The starting design is a 90-residue minibinder that lays its second and third helices against a DUF302 domain-containing protein from an Actinomycetota bacterium. Every structure and binding effect here is inferred by computation, not observed.

Target sequence: MSKLFPAITAAKSFGVAIPMAQAHDQVLAALHAGGYHHVDDQSAEIKAEHGNTALFVYGTVSGDIAIALAASPSAEYPVSLDVQFHEIEGGTQVVANASYMRPITYMGAPRFGPQARKWHEACDRAITVVVDSCGVPV

Starting design: SKKEEEKAAIKNLEKVAKEAVKEVKKAIKKGKSLKEVEAVVVKRLQKISDAPFPSKNRVVKDKISTKAVFEIAALVKKYKKKLAAEAAAQ

Predicted structure:
Amino acid sequence: MSKLFPAITAAKSFGVAIPMAQAHDQVLAALHAGGYHHVDDQSAEIKAEHGNTALFVYGTVSGDIAIALAASPSAEYPVSLDVQFHEIEGGTQVVANASYMRPITYMGAPRFGPQARKWHEACDRAITVVVDSCGVPV
Amino acid sequence: SKKEEEKAAIKNLEKVAKEAVKEVKKAIKKGKSLKEVEAVVVKRLQKISDAPFPSKNRVVKDKISTKAVFEIAALVKKYKKKLAAEAAAQ
């Protein structure tokens, strides 16, 4: 089962010259502003999701992609994000991991083609939100 | 407790999912246009996705949500066929 479900992920680890609580609060605010939801907010870790899984599944099952895009203009492929914060000398280390949210109807992530590209782009955008919230040049 | 919180979330999600199917059926029964039916679908699927649920139980949420999505997709597919047949008969 798991061997049939290759992951689509993005990750970045970087340091910022601000206290951990400040980095955490800036990321949290950026995620809210970016439309992230189901936020699980802990002092050293934030988990969040982007996209609408029900609408995504509806679009794929019905073949009516237009209705999914119309309802969510940023109708990106659903992704989950995990941001961890670690105190380091002179600041905070931020570790961001984004992965596609596999719909239960899928055997695995697409390996190639437009869908795979869109999943990768969605993961990368999630990472970029975290990086930008900390003021770090991409 | 976490067990009672989970049970309440499941009941709420099942309610939201049942209402979604019911409202789509209602719009179709009233003879709403395809655009109007699709607007109901969007609204109700957004409610399902936004329903509060413990993050660690995502598989359970997806199972309940997907069942409603399949039912709604089947309803809309049938309605599209009906409307197409009516248009062709004219």
């Amino acid at each position: 089962m798991s061997k049939l479900f290759p992951a689509i992920t993005a990750a970045k680890s970087f340091g910022v010259a601000i206290p951990m609580a400040q980095a955490h609060d800036q990321v949290l605010a950026a995620l809210h502003a970016g439309g992230y939801h189901h936020v699980d907010d802990q002092s050293a870790e934030i988990k969040a999701e982007h996209g609408n899984t029900a609408l995504f599944v509806y679009g794929t099952v019905s073949g009516d992609i237009a209705i999914a895009l119309a309802a969510s203009p940023s109708a990106e492929y659903p992704v989950s994000l995990d941001v961890q914060f670690h105190e380091i000398e002179g600041g905070t280390q931020v570790v961001a991991n984004a992965s596609y949210m596999r719909p239960i109807t899928y055997m695995g992530a697409p390996r190639f083609g437009p869908q795979a590209r869109k999943w990768h782009e969605a993961c990368d955008r999630a990472i970029t939100v975290v990086v930008d919230s900390c003021g770090v040049p991409v | 407790s976490k067990k009672e919180e989970e049970k309440a979330a499941i009941k709420n999600l099942e309610k939201v999912a049942k209402e979604a199917v019911k409202e789509v059926k209602k719009a179709i029964k009233k003879g709403k246009s395809l655009k109007e039916v699709e607007a109901v679908v969007v609204k109700r699927l957004q409610k399902i996705s936004d329903a509060p649920f413990p993050s660690k139980n995502r598989v359970v949420k997806d199972k309940i949500s997907t069942k409603a999505v399949f039912e709604i997709a089947a309803l809309v597919k049938k309605y599209k066929k009906k409307l197409a047949a009516e248009a062709a008969a004219q």

The binder's V41, V42, L45, V69, F70, I72 and A73 form a hydrophobic face against a target helix carrying A54, L55, V57, Y58 and V61. Around that face, binder S49 hydrogen bonds to target H38 and N52, while binder R58 and K80 form salt bridges with target E49 and D64, respectively. All swaps are made in the binder.

## Trial 1: V41M, K80H

Do V41M and K80H rate as positive, negative or null for predicted affinity? Negative, most likely. V41, on helix 2, packs against target Y58, and K80, on helix 3, pairs with target D64. Methionine is longer than valine and histidine is mostly uncharged, so either contact could suffer. The variant has no reliable pose to tell us which, and the starting design stays.

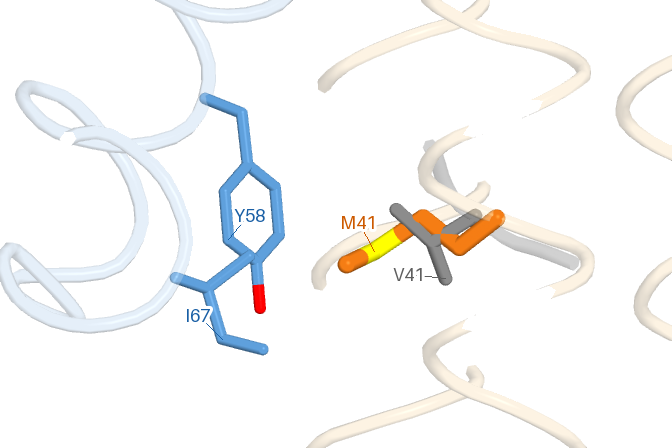
V41M near target Y58 and I67, with the old side chain gray, the new one orange and target residues blue. Each close-up shows one of several predicted models, with close polar atoms joined by dashes; the text counts only contacts that most of the models share.

## Trial 2: F70Y

Is the binder improved by F70Y? It appears not; predicted binding holds level. Both rings pack from helix 3 against target V61 and T105. Tyrosine's added hydroxyl finds no hydrogen bond across the interface, so F70 stays.

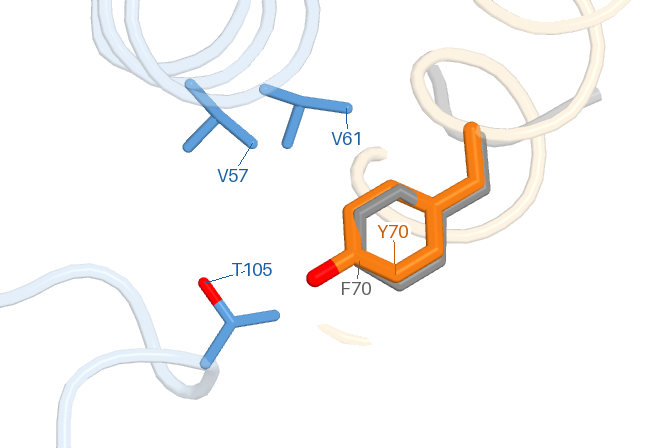
F70Y beside target V57, V61 and T105.

## Trial 3: E38P, V42F, R58W

Would E38P, V42F and R58W tighten or loosen the grip? Loosen it, by prediction, and the model cannot place the variant with confidence. Removing binder E38 could ease repulsion from target D64, but proline tends to disrupt a helix. Phenylalanine may crowd the spot where V42 meets target L55 and A71, and tryptophan cannot keep the salt bridge to target E49. All three are dropped.

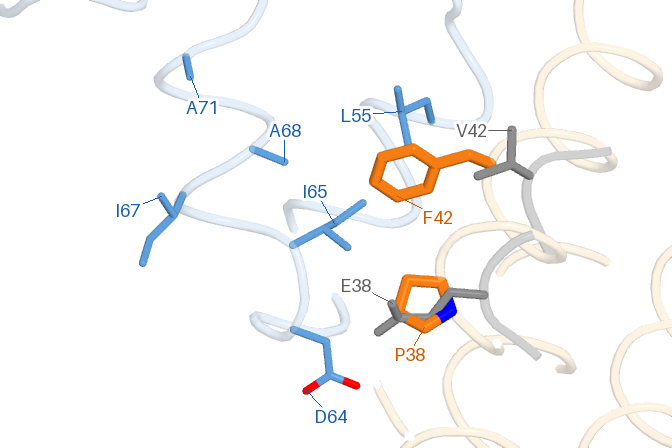
V42F and E38P near target L55, D64, I67 and A71.

## Trial 4: S49N

What's the likely effect of S49N? A gain in predicted binding. Serine, on helix 2, hydrogen bonds to target N52 and, through its backbone, to target H38. Asparagine keeps the H38 bond, packs against N52 and bonds to the target backbone at G51 and T53. Its longer amide side chain seems to reach partners that serine misses. This becomes the best design so far.

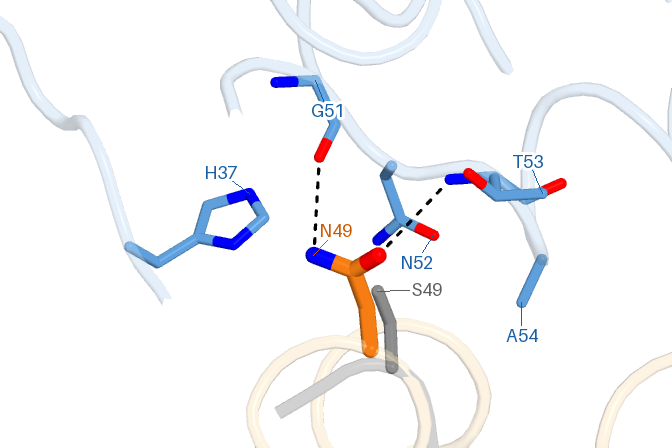
S49N among target H37, G51, N52, T53 and A54.

## Trial 5: K61Q

Is K61Q neutral as far as binding goes? Yes, it is predicted to be. Lysine and glutamine both hydrogen bond from helix 3 to target H38, suggesting that this contact needs no positive charge. Binder R58 also regains its salt bridge to target E49, which had lapsed in the best design so far, without evident benefit. K61 stays.

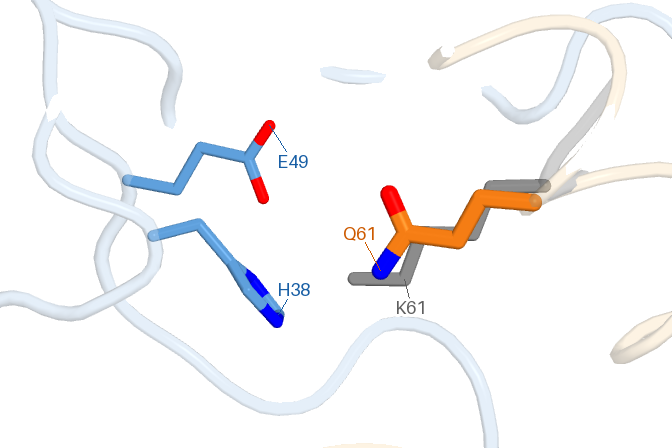
K61Q near target H38 and E49.

## Trial 6: D50E, S55V

How do D50E and S55V rate for predicted affinity? Null, most likely. Either acid at binder position 50 only grazes target H38. In the binder's loop, S55 hydrogen bonds to target D40, whereas valine packs against H38. Trading one contact for another may simply break even, and the pair is not kept.

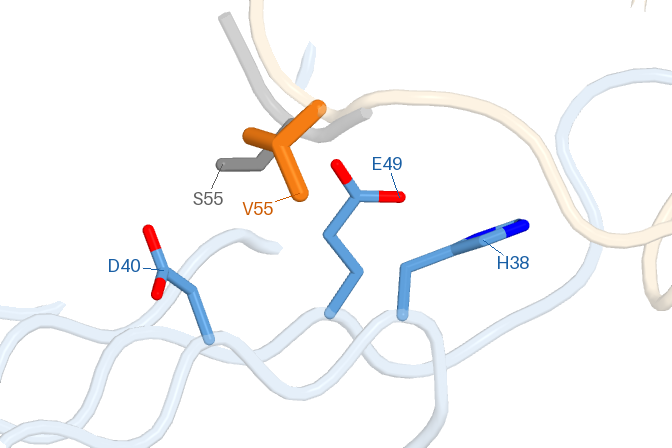
S55V near target H38, D40 and E49.

## Trial 7: T66H, K80L

Do T66H and K80L improve the binder? It appears not; modelled binding worsens. On helix 3, T66 packs against target I104 and T105, while histidine meets target V57 instead. Leucine cannot replace the salt bridge from K80 to target D64. Binder K61 gains packing on target H38, but binder E38 and V42 lose target I67 and A71. The losses may outweigh the gains, and neither swap is kept.

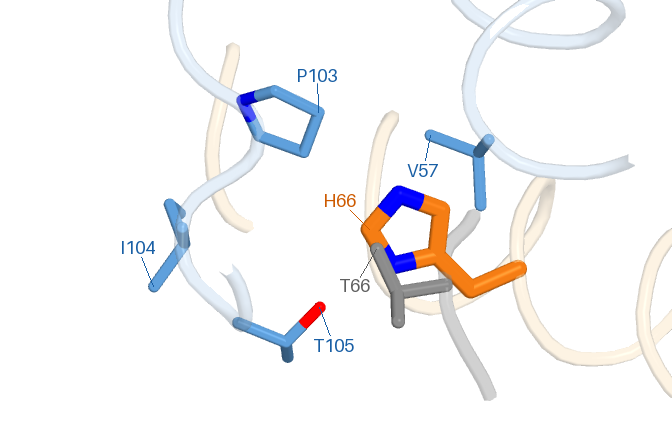
T66H near target V57, I104 and T105.

## Trial 8: R58L, V69L

Would R58L and V69L tighten or loosen the hold? Loosen it greatly, the prediction says, leaving no trustworthy pose. Binder R58 rests on target M101, while V69 nestles among target A54, V57 and Y58. Leucine's extra carbon could overfill that central spot, though the trial cannot separate the two swaps. Both are dropped.

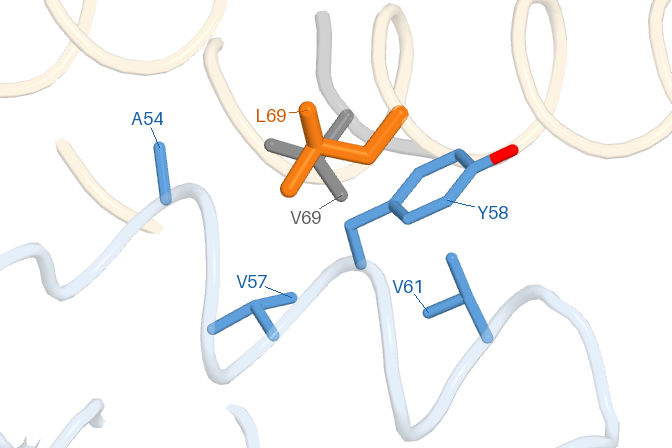
V69L among target A54, V57, Y58 and V61.

## Trial 9: R58A, K63T

What should we expect from R58A and K63T? Likely no real change in binding. Alanine gives up the arginine's packing on target M101. K63, also on helix 3, has no stable partner by now, and threonine only brushes target I104. The arginine looks dispensable, which points suspicion for trial 8 toward V69L. The best design so far is unchanged.

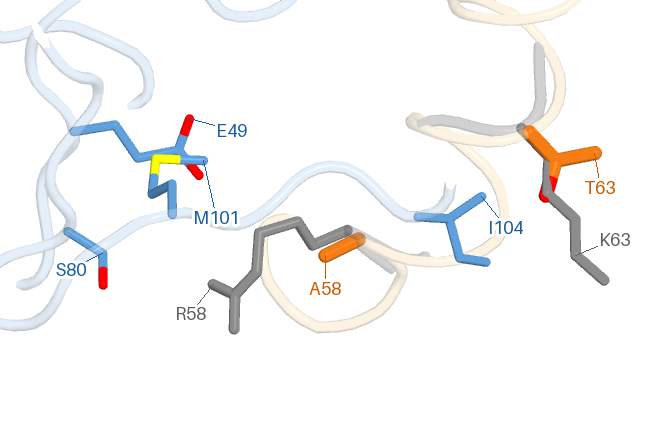
R58A and K63T near target E49, M101 and I104.

## Trial 10: E38I, L45Q, D62W

Are E38I, L45Q and D62W neutral for binding? No, they are predicted to be highly detrimental, and no dependable pose emerges. Isoleucine removes a negative charge near target D64, and tryptophan adds bulk where binder D62 meets target I104. Glutamine puts a polar amide where L45 packs against target A54, L55 and Y58. Burying that amide is a plausible but unproven cause, and none of the three is kept.

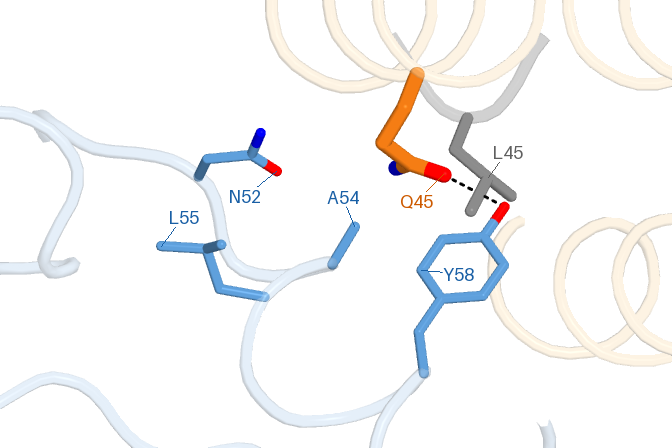
L45Q among target N52, A54, L55 and Y58.

## Trial 11: P52L, R58Q, D62S

Are P52L, R58Q and D62S positive, negative or null for predicted affinity? Null, most likely. The binder's loop position 52 shifts from grazing target H38 to grazing target T53, and glutamine loses the arginine's contact with target M101. Serine trades packing on target I104 for hydrogen bonds to target T105. Meanwhile, target H38 gains packing from binder F53 but loses its bond to binder K61. These exchanges seem to cancel, and the swaps are set aside.

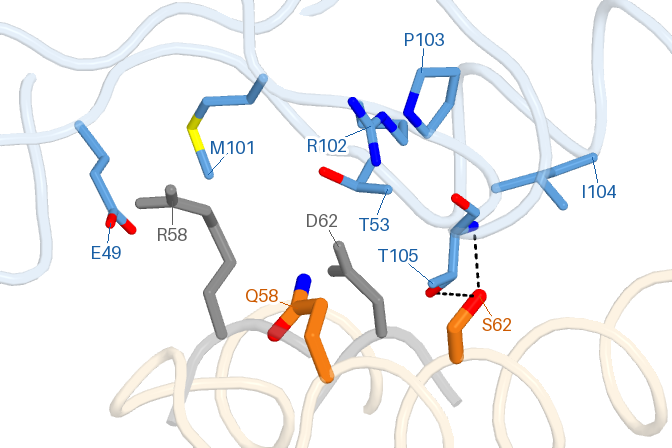
D62S and R58Q near target E49, M101, I104 and T105.

## Trial 12: N49T, D62W

Is the binder improved by N49T and D62W? It appears so; predicted binding rises. Threonine gives up asparagine's contacts with target H38, G51 and N52, but packs on target H37 and T53 and hydrogen bonds to the backbone of T53 and A54. Tryptophan leaves the aspartate's partner, target I104, to lie against T53 and A54. Binder V42 and Q46 gain backbone bonds to target N52, while binder V42 and V69 lose target A71 and A54.

Together, a hydroxyl and a broad ring seem to suit the start of the target helix, where backbone groups are free to bond and small side chains leave room. Neither swap is tested alone, and both enter the best design so far.

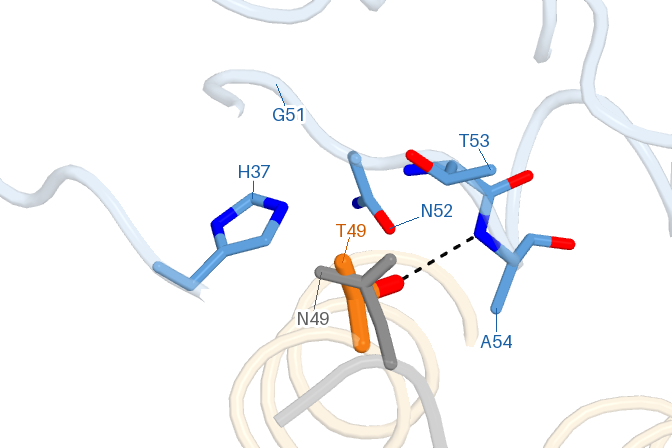
N49T among target H37, G51, N52, T53 and A54.

## Trial 13: L45P, Q46E, R58Y

Do L45P, Q46E and R58Y tighten or loosen the grip? They are predicted to loosen it drastically, with no credible pose. Proline probably distorts helix 2 while removing leucine's packing on target A54, L55 and Y58. Glutamate cannot donate the hydrogen bond that Q46 makes to the backbone of target G51. Tyrosine forfeits the arginine's salt bridge to target E49, which had re-formed. All three are dropped.

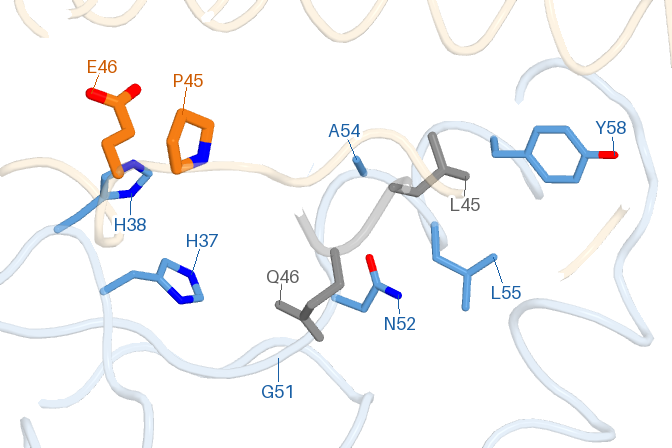
L45P and Q46E, laid onto the earlier design's pose, near target G51, N52, A54, L55 and Y58.

## Trial 14: D50E, S55V, R58L

What's the likely effect of D50E, S55V and R58L? A gain in modelled binding. Binder position 50 still only skims target H37. Where serine scarcely reached target D40, valine packs on both D40 and H38, and leucine exchanges the salt bridge to target E49 for packing on H38 too. Binder T49 gains a backbone bond to H38, while binder E38 and V42 lose target I67.

Nonpolar cover for the histidine ring may explain the gain. D50E and S55V were neutral in trial 6, but the design has changed since, so R58L cannot take sole credit. All three join the best design so far.

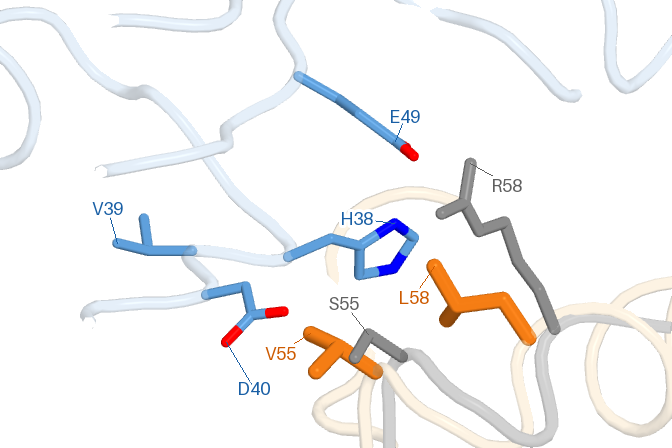
S55V and R58L near target H38, V39, D40 and E49.

## Trial 15: E38L, V42M

Are E38L and V42M neutral changes? No, they are computed to weaken binding. Binder E38 now has no lasting contact, and leucine merely brushes target Y58. Methionine keeps valine's packing on target L55 and its backbone bond to target N52. The contacts do not explain the loss, and neither swap is kept.

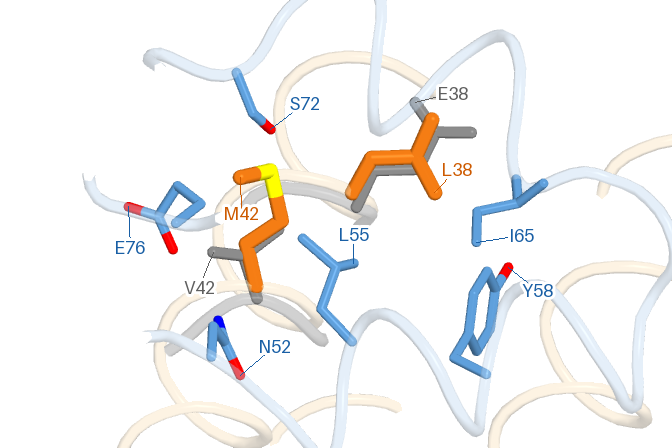
V42M and E38L near target N52, L55 and Y58.

## Trial 16: E50S, L58H, A73Y

How do E50S, L58H and A73Y rate for predicted affinity? Strongly negative, most likely. Serine loses a faint contact with target H37. Histidine still packs on target H38, and tyrosine, like alanine, meets target Y58 and S62. However, binder V55 loses target H38 and D40, and binder W62 loses target A54. A large ring in alanine's place may lever the binder away, or the more polar histidine may unsettle the packing around H38. The swaps are dropped.

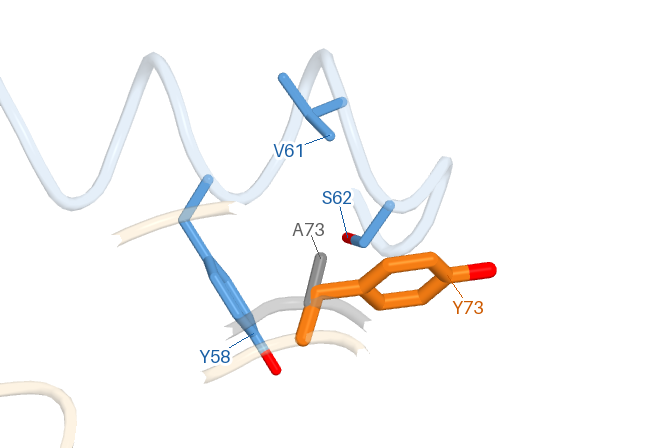
A73Y beside target Y58, V61 and S62.

## Trial 17: T49N, E50K, K80E

Do T49N, E50K and K80E improve the binder? It appears not; predicted binding falls sharply and the pose becomes uncertain. T49N removes the threonine that contacts target H37, H38, T53 and A54. Asparagine served well in trial 4, though in different surroundings. The other swaps reverse charges near target H37 and D64, and E80 could repel the latter. The blame cannot be divided, and none is kept.

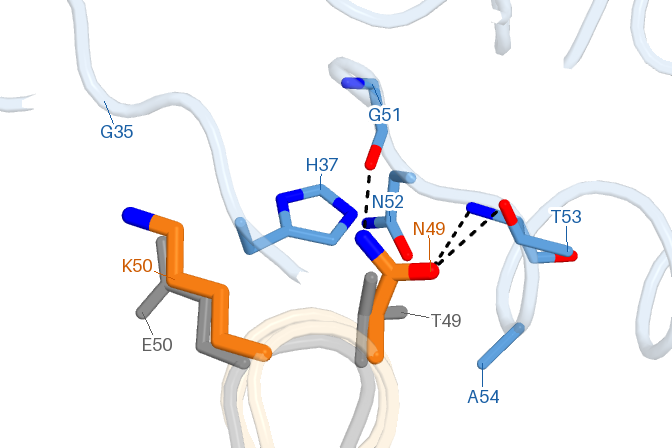
T49N and E50K near target H37, G51, N52, T53 and A54.

## What this target wants

The best design overall comes from trial 14. It carries S49T, D50E, S55V, R58L and D62W, and is predicted to bind far better than the start, with a confidently modelled interface.

Final design: SKKEEEKAAIKNLEKVAKEAVKEVKKAIKKGKSLKEVEAVVVKRLQKITEAPFPVKNLVVKWKISTKAVFEIAALVKKYKKKLAAEAAAQ

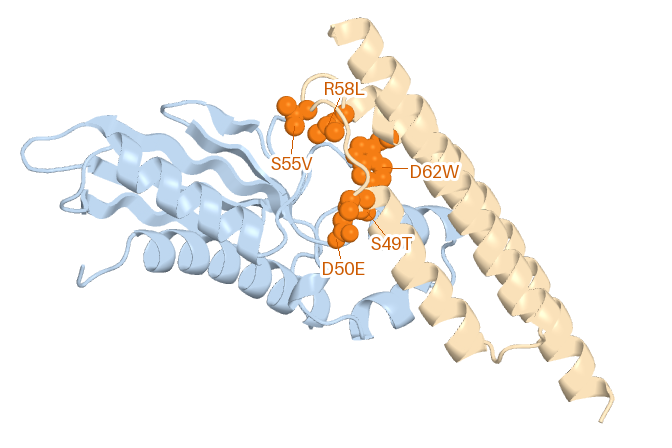
The final complex, with the target pale blue, the binder pale orange and side chains that differ from the start shown as orange spheres.

The predictions favor a closely fitted hydrophobic face against the target helix, especially its L55 and Y58. The binder supplies V41, V42, L45, V69, I72 and a small A73, with either phenylalanine or tyrosine at 70.

At the start of that helix, they favor hydrogen bonds from binder Q46 to target N52 and from T49 to the target backbone, with W62 covering target T53 and A54. Around target H38, they favor nonpolar side chains at binder positions 55 and 58 and a hydrogen-bonding lysine or glutamine at 61. The final interface does without either original salt bridge.

The changes to avoid are proline in helix 2, a polar residue at binder position 45, and extra bulk at 41, 42, 69 or 73. Every variant that replaces K80 also fares worse in the predictions. These swaps all came in combinations, so each warning is an inference.